The target is an arsenate reductase from the grass family, an enzyme that uses glutathione and glutaredoxin to reduce arsenate to arsenite. The site of interest runs from a loop near its N-terminus across an exposed strand edge to a neighboring helix.

Target sequence: MVRGNHRLAIIDVRDEERSYQAHIAGSHHFDSGSFAARMPELVQAASGKDTLVFHCALSQVRGPTCAQMFSDYLSETKEDSGIKNIMVLERGFNGWEASGQPVCRCTDAPCKGTCC

The starting design is a 79-residue minibinder: SPPKMSEKEMEEYLRKNGIDAVAEPVKDDDGKTYVYFVHKEYDPKRGRDIYKVIIYEEDENGKLKKILTAWQLNPFDNN

Folding the sequences together gives this model.
Amino acid sequence: MVRGNHRLAIIDVRDEERSYQAHIAGSHHFDSGSFAARMPELVQAASGKDTLVFHCALSQVRGPTCAQMFSDYLSETKEDSGIKNIMVLERGFNGWEASGQPVCRCTDAPCKGTCC
Amino acid sequence: SPPKMSEKEMEEYLRKNGIDAVAEPVKDDDGKTYVYFVHKEYDPKRGRDIYKVIIYEEDENGKLKKILTAWQLNPFDNN
């Protein structure tokens, strides 16, 4: 799904955790500390996507906050992004990893989704 | 702040965007079939219902593997 779904993108808003933990294959890193300044860049990275799934470590604070910020940004601009759905990953990256879901440890920016 | 969506409006919004209240197959551009389940669940932190979306990938035998669980962000939720 994640690597093969051309309409869905995973947005990882973890900060330093991305540098020393694994990540979801194919996910885009937009750290929470710089997120507000990088929202126009995220619109470009999400070109061709209709669904964004945000996450942080637990999806309790940073993930929902950035997702809402981006939703507000899209509503306030006149840009036609094509994005229809904004979601937050349940239990964040920690839950994803704990449930044995596939992870990647590459250092590419963005992750190409081909590593294991 | 924009007004809250009603429950009916949220369900229709999810349906129009390919997220149904019941399981429906969705074929992606890569030829794989994905099944989306929408489940309404009470969230005590928000004091309201939220819409949980469970995405499955369907294999060639029709067997479902859960890929992720996420919440649909309510565009008018200011919490």
């Amino acid at each position: 799904m994640v690597r093969g779904n051309h309409r869905l993108a995973i947005i990882d808003v973890r900060d330093e955790e991305r540098s020393y933990q694994a990540h979801i294959a194919g996910s885009h890193h937009f750290d929470s500390g710089s997120f507000a300044a990088r929202m126009p860049e995220l619109v470009q990275a999400a070109s061709g996507k209709d669904t964004l799934v945000f996450h942080c470590a637990l999806s309790q604070v940073r993930g929902p906050t950035c997702a809402q910020m981006f939703s507000d940004y899209l509503s306030e601009t006149k840009e036609d992004s094509g994005i229809k759905n904004i979601m937050v990953l349940e239990r964040g990256f920690n839950g994803w990893e704990a449930s044995g879901q596939p992870v990647c440890r590459c250092t590419d920016a963005p992750c190409k989704g081909t590593c294991c | 702040s924009p007004p809250k969506m009603s429950e009916k409006e949220m369900e229709e919004y999810l349906r129009k965007n390919g997220i149904d209240a019941v399981a429906e197959p969705v074929k992606d551009d890569d030829g794989k079939t994905y099944v989306y389940f929408v489940h309404k669940e009470y969230d005590p932190k928000r004091g309201r219902d939220i819409y949980k979306v469970i995405i499955y990938e369907e294999d060639e035998n029709g067997k479902l593997k859960k890929i992720l669980t996420a919440w649909q962000l309510n565009p008018f939720d200011n919490n």

The binder's fourth strand pairs with the target's strand at V88 and E90, while its first two strands lie beside target residues G4 to R7. Each candidate changes the template, the best binder so far. All structures and binding effects here are computed, so however plausible, they remain unmeasured predictions.

## Candidate 1

The binder is changed by K27→F, K45→L and L73→H. K27 makes a backbone hydrogen bond to target R7, K45 grazes target Q60, and L73 packs against target A67, Q68 and I86. What follows for predicted binding is no net effect.

H73 keeps a backbone bond to I86 but trades packing there for a hydrogen bond to Q68. F27 hardly reaches R7, and L45 makes no lasting contact. Gains and losses may cancel, and the template stays.

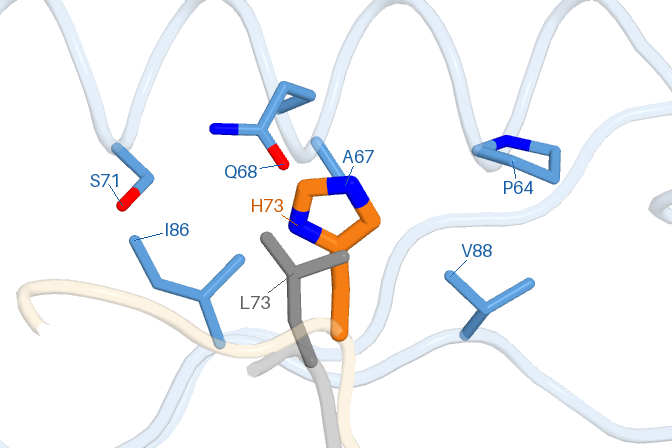
L73→H beside target A67, Q68 and I86, with the old side chain gray, the new one orange and target residues blue. These views use one predicted model apiece and draw its polar contacts as dashes; a bond that most other predictions lack is treated as absent in the text.

## Candidate 2

D28→E and Y34→F alter strand residues that only brush the target's N-terminal loop. Given these changes, predicted binding rises.

E28 packs on target N5 and hydrogen-bonds to the backbone of H6, while F34 settles against G4 and N5. Binder V26, Y36 and I67 also gain contacts, with target R7, N5 and R3 respectively. Glutamate's extra reach and the loss of tyrosine's hydroxyl may allow a closer fit, though their shares are unclear. This becomes the template.

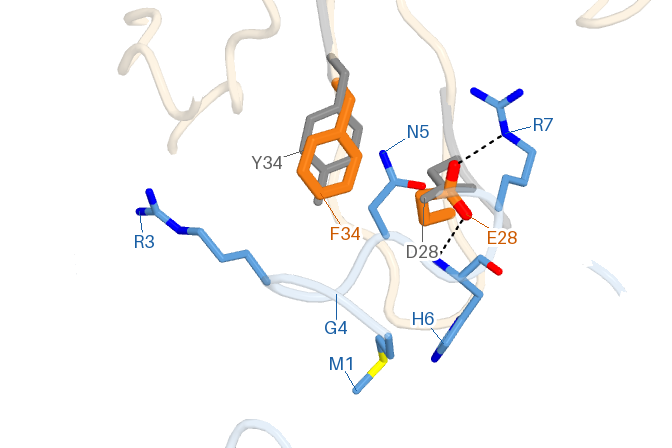
D28→E and Y34→F along target residues R3 to R7.

## Candidate 3

Next come R15→Y, V26→L and L73→I. R15 has no steady target contact, V26 rests on target R7, and L73 lies against the target's helix and I86. Seemingly, this variant's predicted affinity is about the same as the template's.

I73 adds packing on target V88, but L26 loses R7 and Y15 finds no partner. The trade appears even, and the changes are dropped.

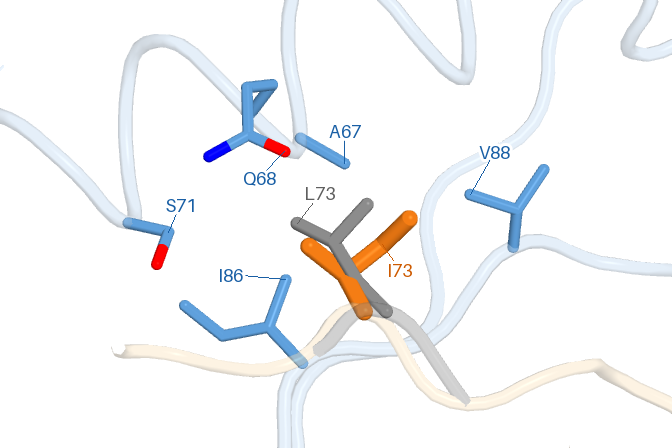
L73→I among target A67, Q68, I86 and V88.

## Candidate 4

The binder takes E7→R, at a helix position off the interface, and V26→E, where valine packs on target R7. The computed result is no real change in binding.

E26 forms a salt bridge with target R7 but also sits near target D50, another negative charge. Repulsion may offset the attraction, and the template stands.

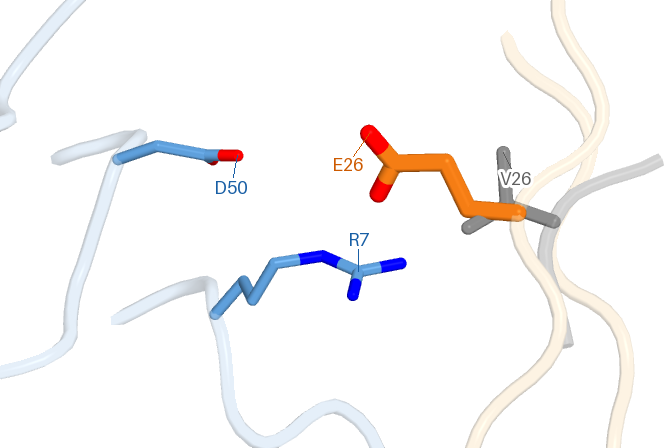
V26→E with target R7 and D50.

## Candidate 5

I67→N replaces a fourth-strand residue that packs on target R3 and bonds through its backbone to Q101. P75→A alters a loop residue with no steady contact. With both, predicted binding drops sharply.

The complex has no reliable arrangement from which to read contacts. Asparagine may serve this strand poorly compared with branched, nonpolar isoleucine, but losing proline's rigidity could also matter.

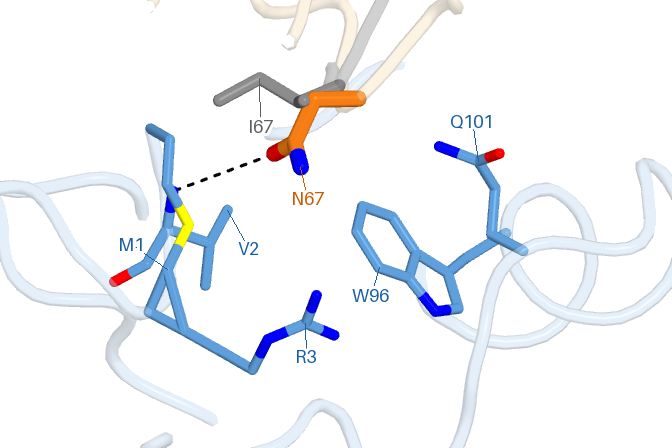
I67→N near target R3, W96 and Q101.

## Candidate 6

F34→Q alone removes the ring lying against target G4 and N5. The variant's modelled affinity is lower than the template's.

Q34 only skims N5, and binder V26 and I67 lose their packing on target R7 and R3. A flat ring probably supports this loop better than a flexible, polar side chain does.

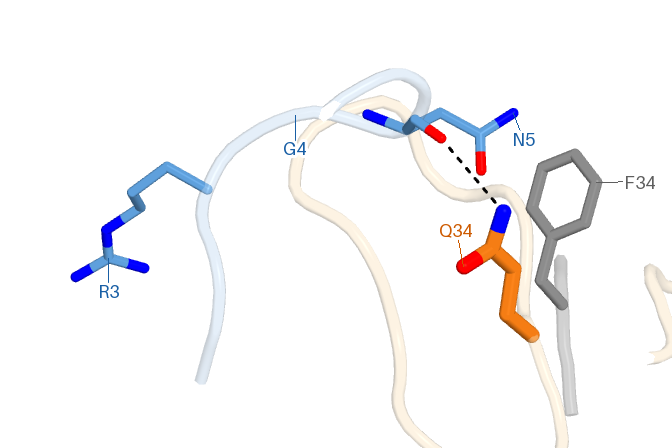
F34→Q beside target R3, G4 and N5.

## Candidate 7

The binder is changed by T69→A, where threonine packs on target E90 and pairs with its backbone. What follows is impaired binding in the prediction.

A69 keeps both interactions. Elsewhere, binder Q72 gains target N85 and V26 loses target R7. These contacts don't clearly explain the decline, though alanine's weaker preference for strands may contribute.

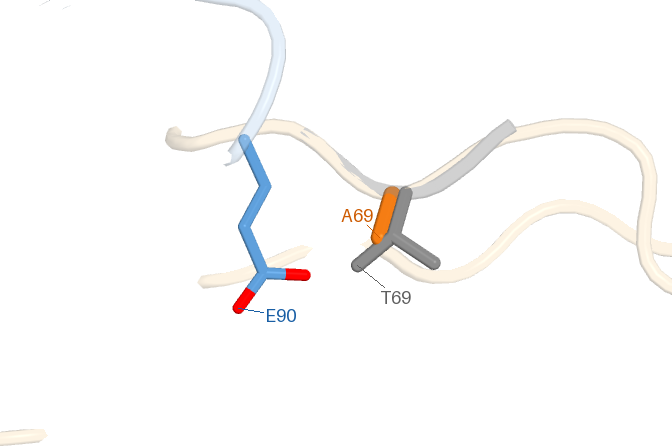
T69→A opposite target E90.

## Candidate 8

R15→D, E28→K and I67→D all alter charge. R15 is off the interface, E28 holds target N5 and H6, and I67 meets target R3 and Q101. Given the three, expected binding falls steeply.

No dependable placement emerges. Lysine near target R7 could be repelled, and aspartate is a poor strand former, but the blame cannot be divided.

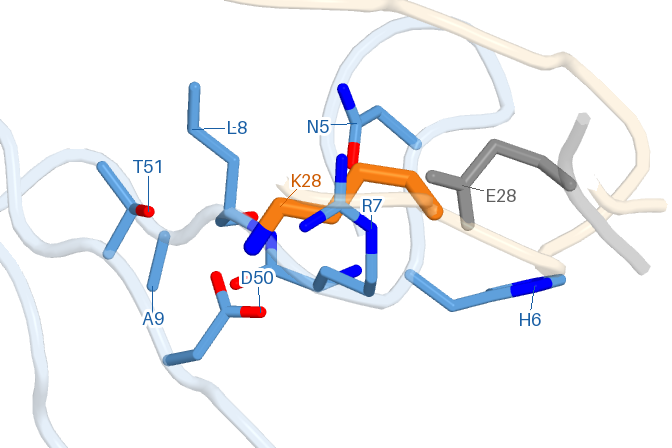
E28→K laid onto the template's pose, near target N5, H6 and R7.

## Candidate 9

L68→S shrinks a fourth-strand residue in faint contact with target I10, L89, W96 and Q101. Its predicted affinity is far below the template's.

This single change leaves the binding mode uncertain. Leucine's neighbors are mostly nonpolar, so it probably shelters a hydrophobic patch that small, polar serine cannot cover. Light contact does not make a residue expendable.

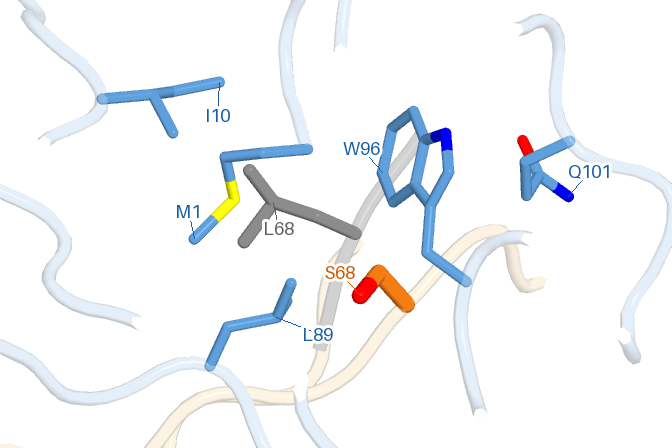
L68→S facing target I10, L89, W96 and Q101.

## Candidate 10

The binder receives R15→L, away from the target, and W71→S, where tryptophan packs on target P64 and V88. The modelled consequence is weaker binding.

S71 keeps the backbone pairing with V88 and adds a hydrogen bond to E90, but the ring's packing is gone. The binder shifts, gaining some contacts while E28 and F34 lose packing on the target's loop. The missing ring is the likelier cause, though it is not tested alone.

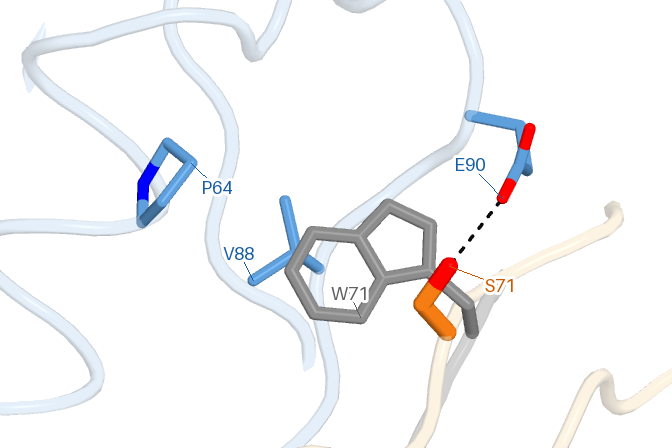
W71→S with target P64, V88 and E90.

## Candidate 11

Y36→W replaces a residue hydrogen-bonded to target N5, and T69→H one paired with target E90. With this combination, predicted binding drops a long way.

The binder cannot be placed with confidence. Tryptophan lacks tyrosine's hydroxyl and may crowd the loop, although histidine could be responsible too.

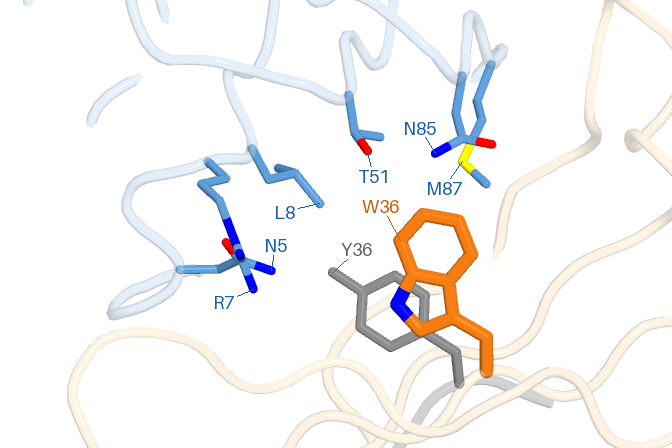
Y36→W near target N5, R7, L8 and M87.

## Candidate 12

Here the changes are E28→K, F34→Y and I55→A. E28 and F34 together cover target G4 to H6, while I55 just reaches target L8. Computed affinity appears much lower than the template's.

The pose is unreliable. Tyrosine at 34 was workable in the starting design, so suspicion leans toward the lysine, shared with candidate 8, or a cavity left by alanine.

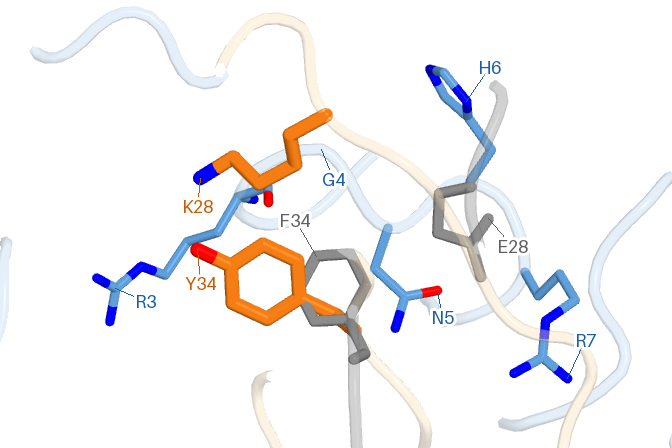
E28→K and F34→Y laid onto the template's pose, along target R3 to R7.

## Candidate 13

The binder is changed by E7→I, G47→K and T69→K. Of the old residues, only T69 steadily touches the target, at E90. What follows is a large predicted enhancement of binding.

K69 keeps the backbone pairing and packing and adds a salt bridge to E90. Binder Q72 and D77 gain contacts around target K84 and N85, while L73 loses packing on the helix. The charge pair is an appealing explanation, but I7 and K47, though off the interface, could help through the fold. All three enter the template.

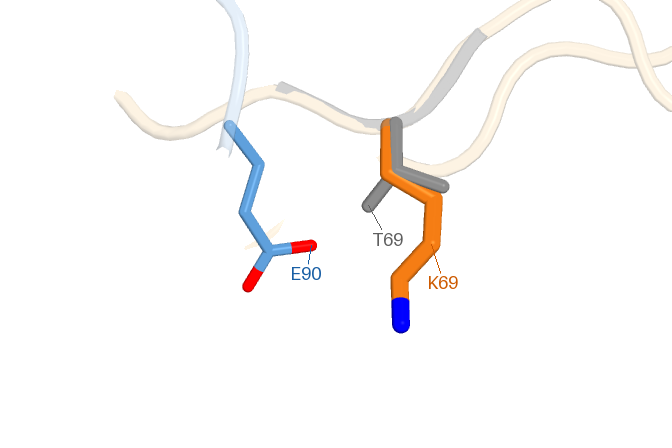
T69→K opposite target E90.

## Candidate 14

E28→D restores the starting residue where glutamate packs on target N5. Given this one change, predicted binding falls markedly.

D28 barely reaches the loop. Binder Y36 loses its bond to target N5, and D77 lets go of K84 and N85. The charge is identical, so side-chain length seems to be what matters, and the template keeps glutamate.

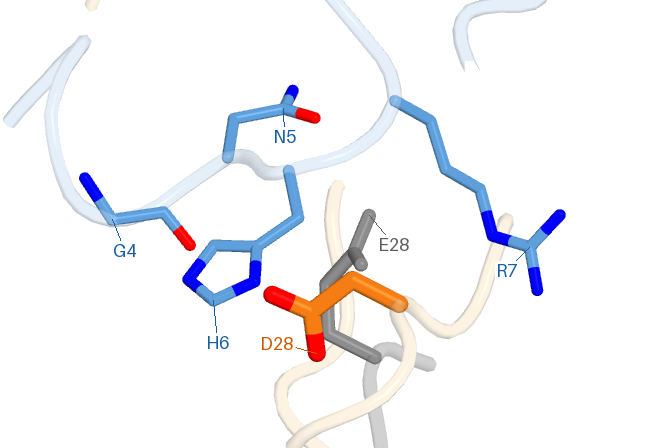
E28→D beside target G4, N5, H6 and R7.

## Candidate 15

E28→H puts a ring at the same position, in place of the glutamate resting on target N5. This variant's predicted affinity is higher than the template's.

H28 packs on target H6 and R7, and binder L68 gains packing on target L8, although K52 loses its salt bridge to target E90. The position evidently needs no negative charge, and a polar ring with enough reach may fit the loop better. This is the new template.

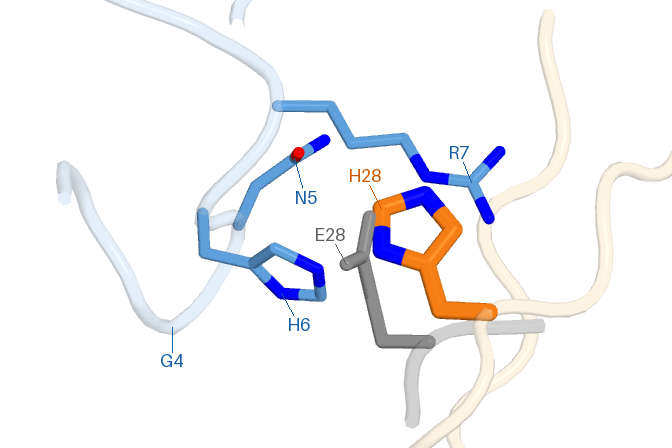
E28→H beside target G4, N5, H6 and R7.

## Candidate 16

The binder takes K63→L and L73→Y. K63 has no steady target contact, and L73 by now only grazes target Q68. The predicted effect is a loss of binding strength.

Y73 also only grazes Q68, and L63 stays clear of the target. The contacts offer no explanation, and neither change is kept.

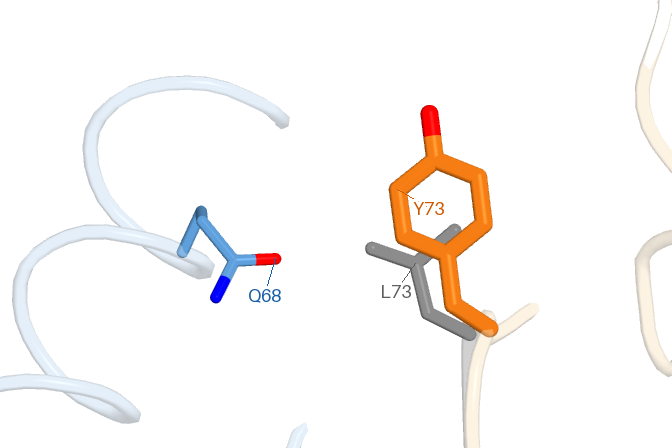
L73→Y near target Q68.

## Candidate 17

V53→R and A70→V enlarge two binder residues that pack on target M87. With both, modelled binding drops severely.

No trustworthy pose results. The space around the methionine is probably tight and nonpolar, so a long charged side chain, added bulk on the pairing strand, or both may disrupt it.

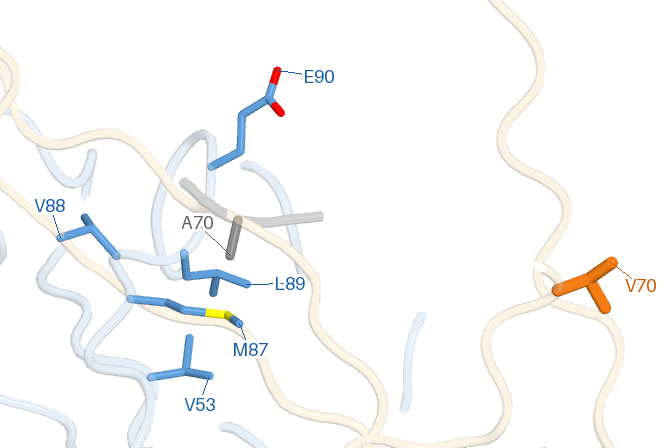
A70→V laid onto the template's pose, near target M87, V88 and L89.

## Candidate 18

H28→F swaps the ring that packs on target H6 and R7, and D30→A trims a loop residue that brushes H6. Predicted affinity is far lower than the template's.

The placement is again uncertain. Phenylalanine may be too large or nonpolar here, or the binder's loop may need its aspartate. The template stays.

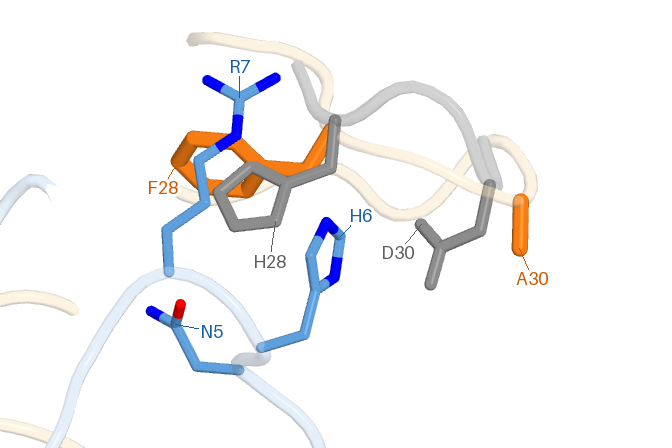
H28→F and D30→A laid onto the template's pose, by target N5, H6 and R7.

## What the target wants

The best design is candidate 15, which carries E7→I, D28→H, Y34→F, G47→K and T69→K. Its interface is modelled with confidence, and its predicted binding is far better than the starting design's.

Final sequence: SPPKMSIKEMEEYLRKNGIDAVAEPVKHDDGKTFVYFVHKEYDPKRKRDIYKVIIYEEDENGKLKKILKAWQLNPFDNN

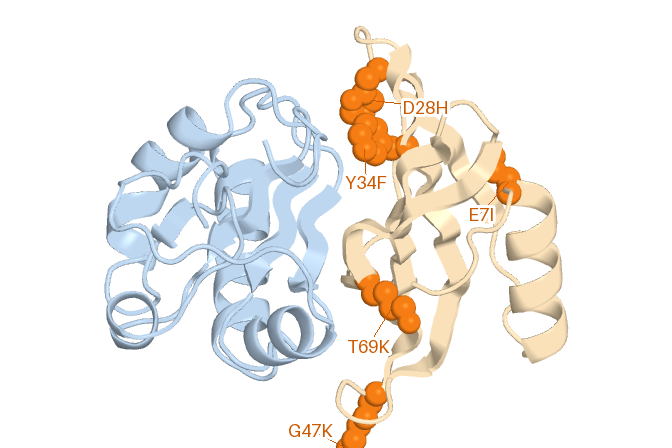
The final complex, with the target pale blue, the binder pale orange and side chains that differ from the start as orange spheres.

The predictions favor a binder whose fourth strand pairs with target V88 and E90 and is flanked by nonpolar side chains. That means I67 by target R3, L68 against L8 and W96, W71 over P64 and V88, and compact V53 and A70 around M87. Lysine at 69 suits the acidic E90, although its salt bridge is not evident in the final model. Binder Q72, F76, D77 and N79 extend the interface around target K84 and N85.

At the target's N-terminal loop, the predictions favor histidine at binder position 28, ahead of glutamate and well ahead of aspartate, with phenylalanine at 34 and Y36 bonded to target N5.

The clearest things to avoid, each tested alone, are aspartate at 28, glutamine at 34, serine at 68 and alanine at 69. Combined changes also argue, less firmly, against lysine or phenylalanine at 28, polar residues at 67, a small residue at 71 and extra bulk around target M87.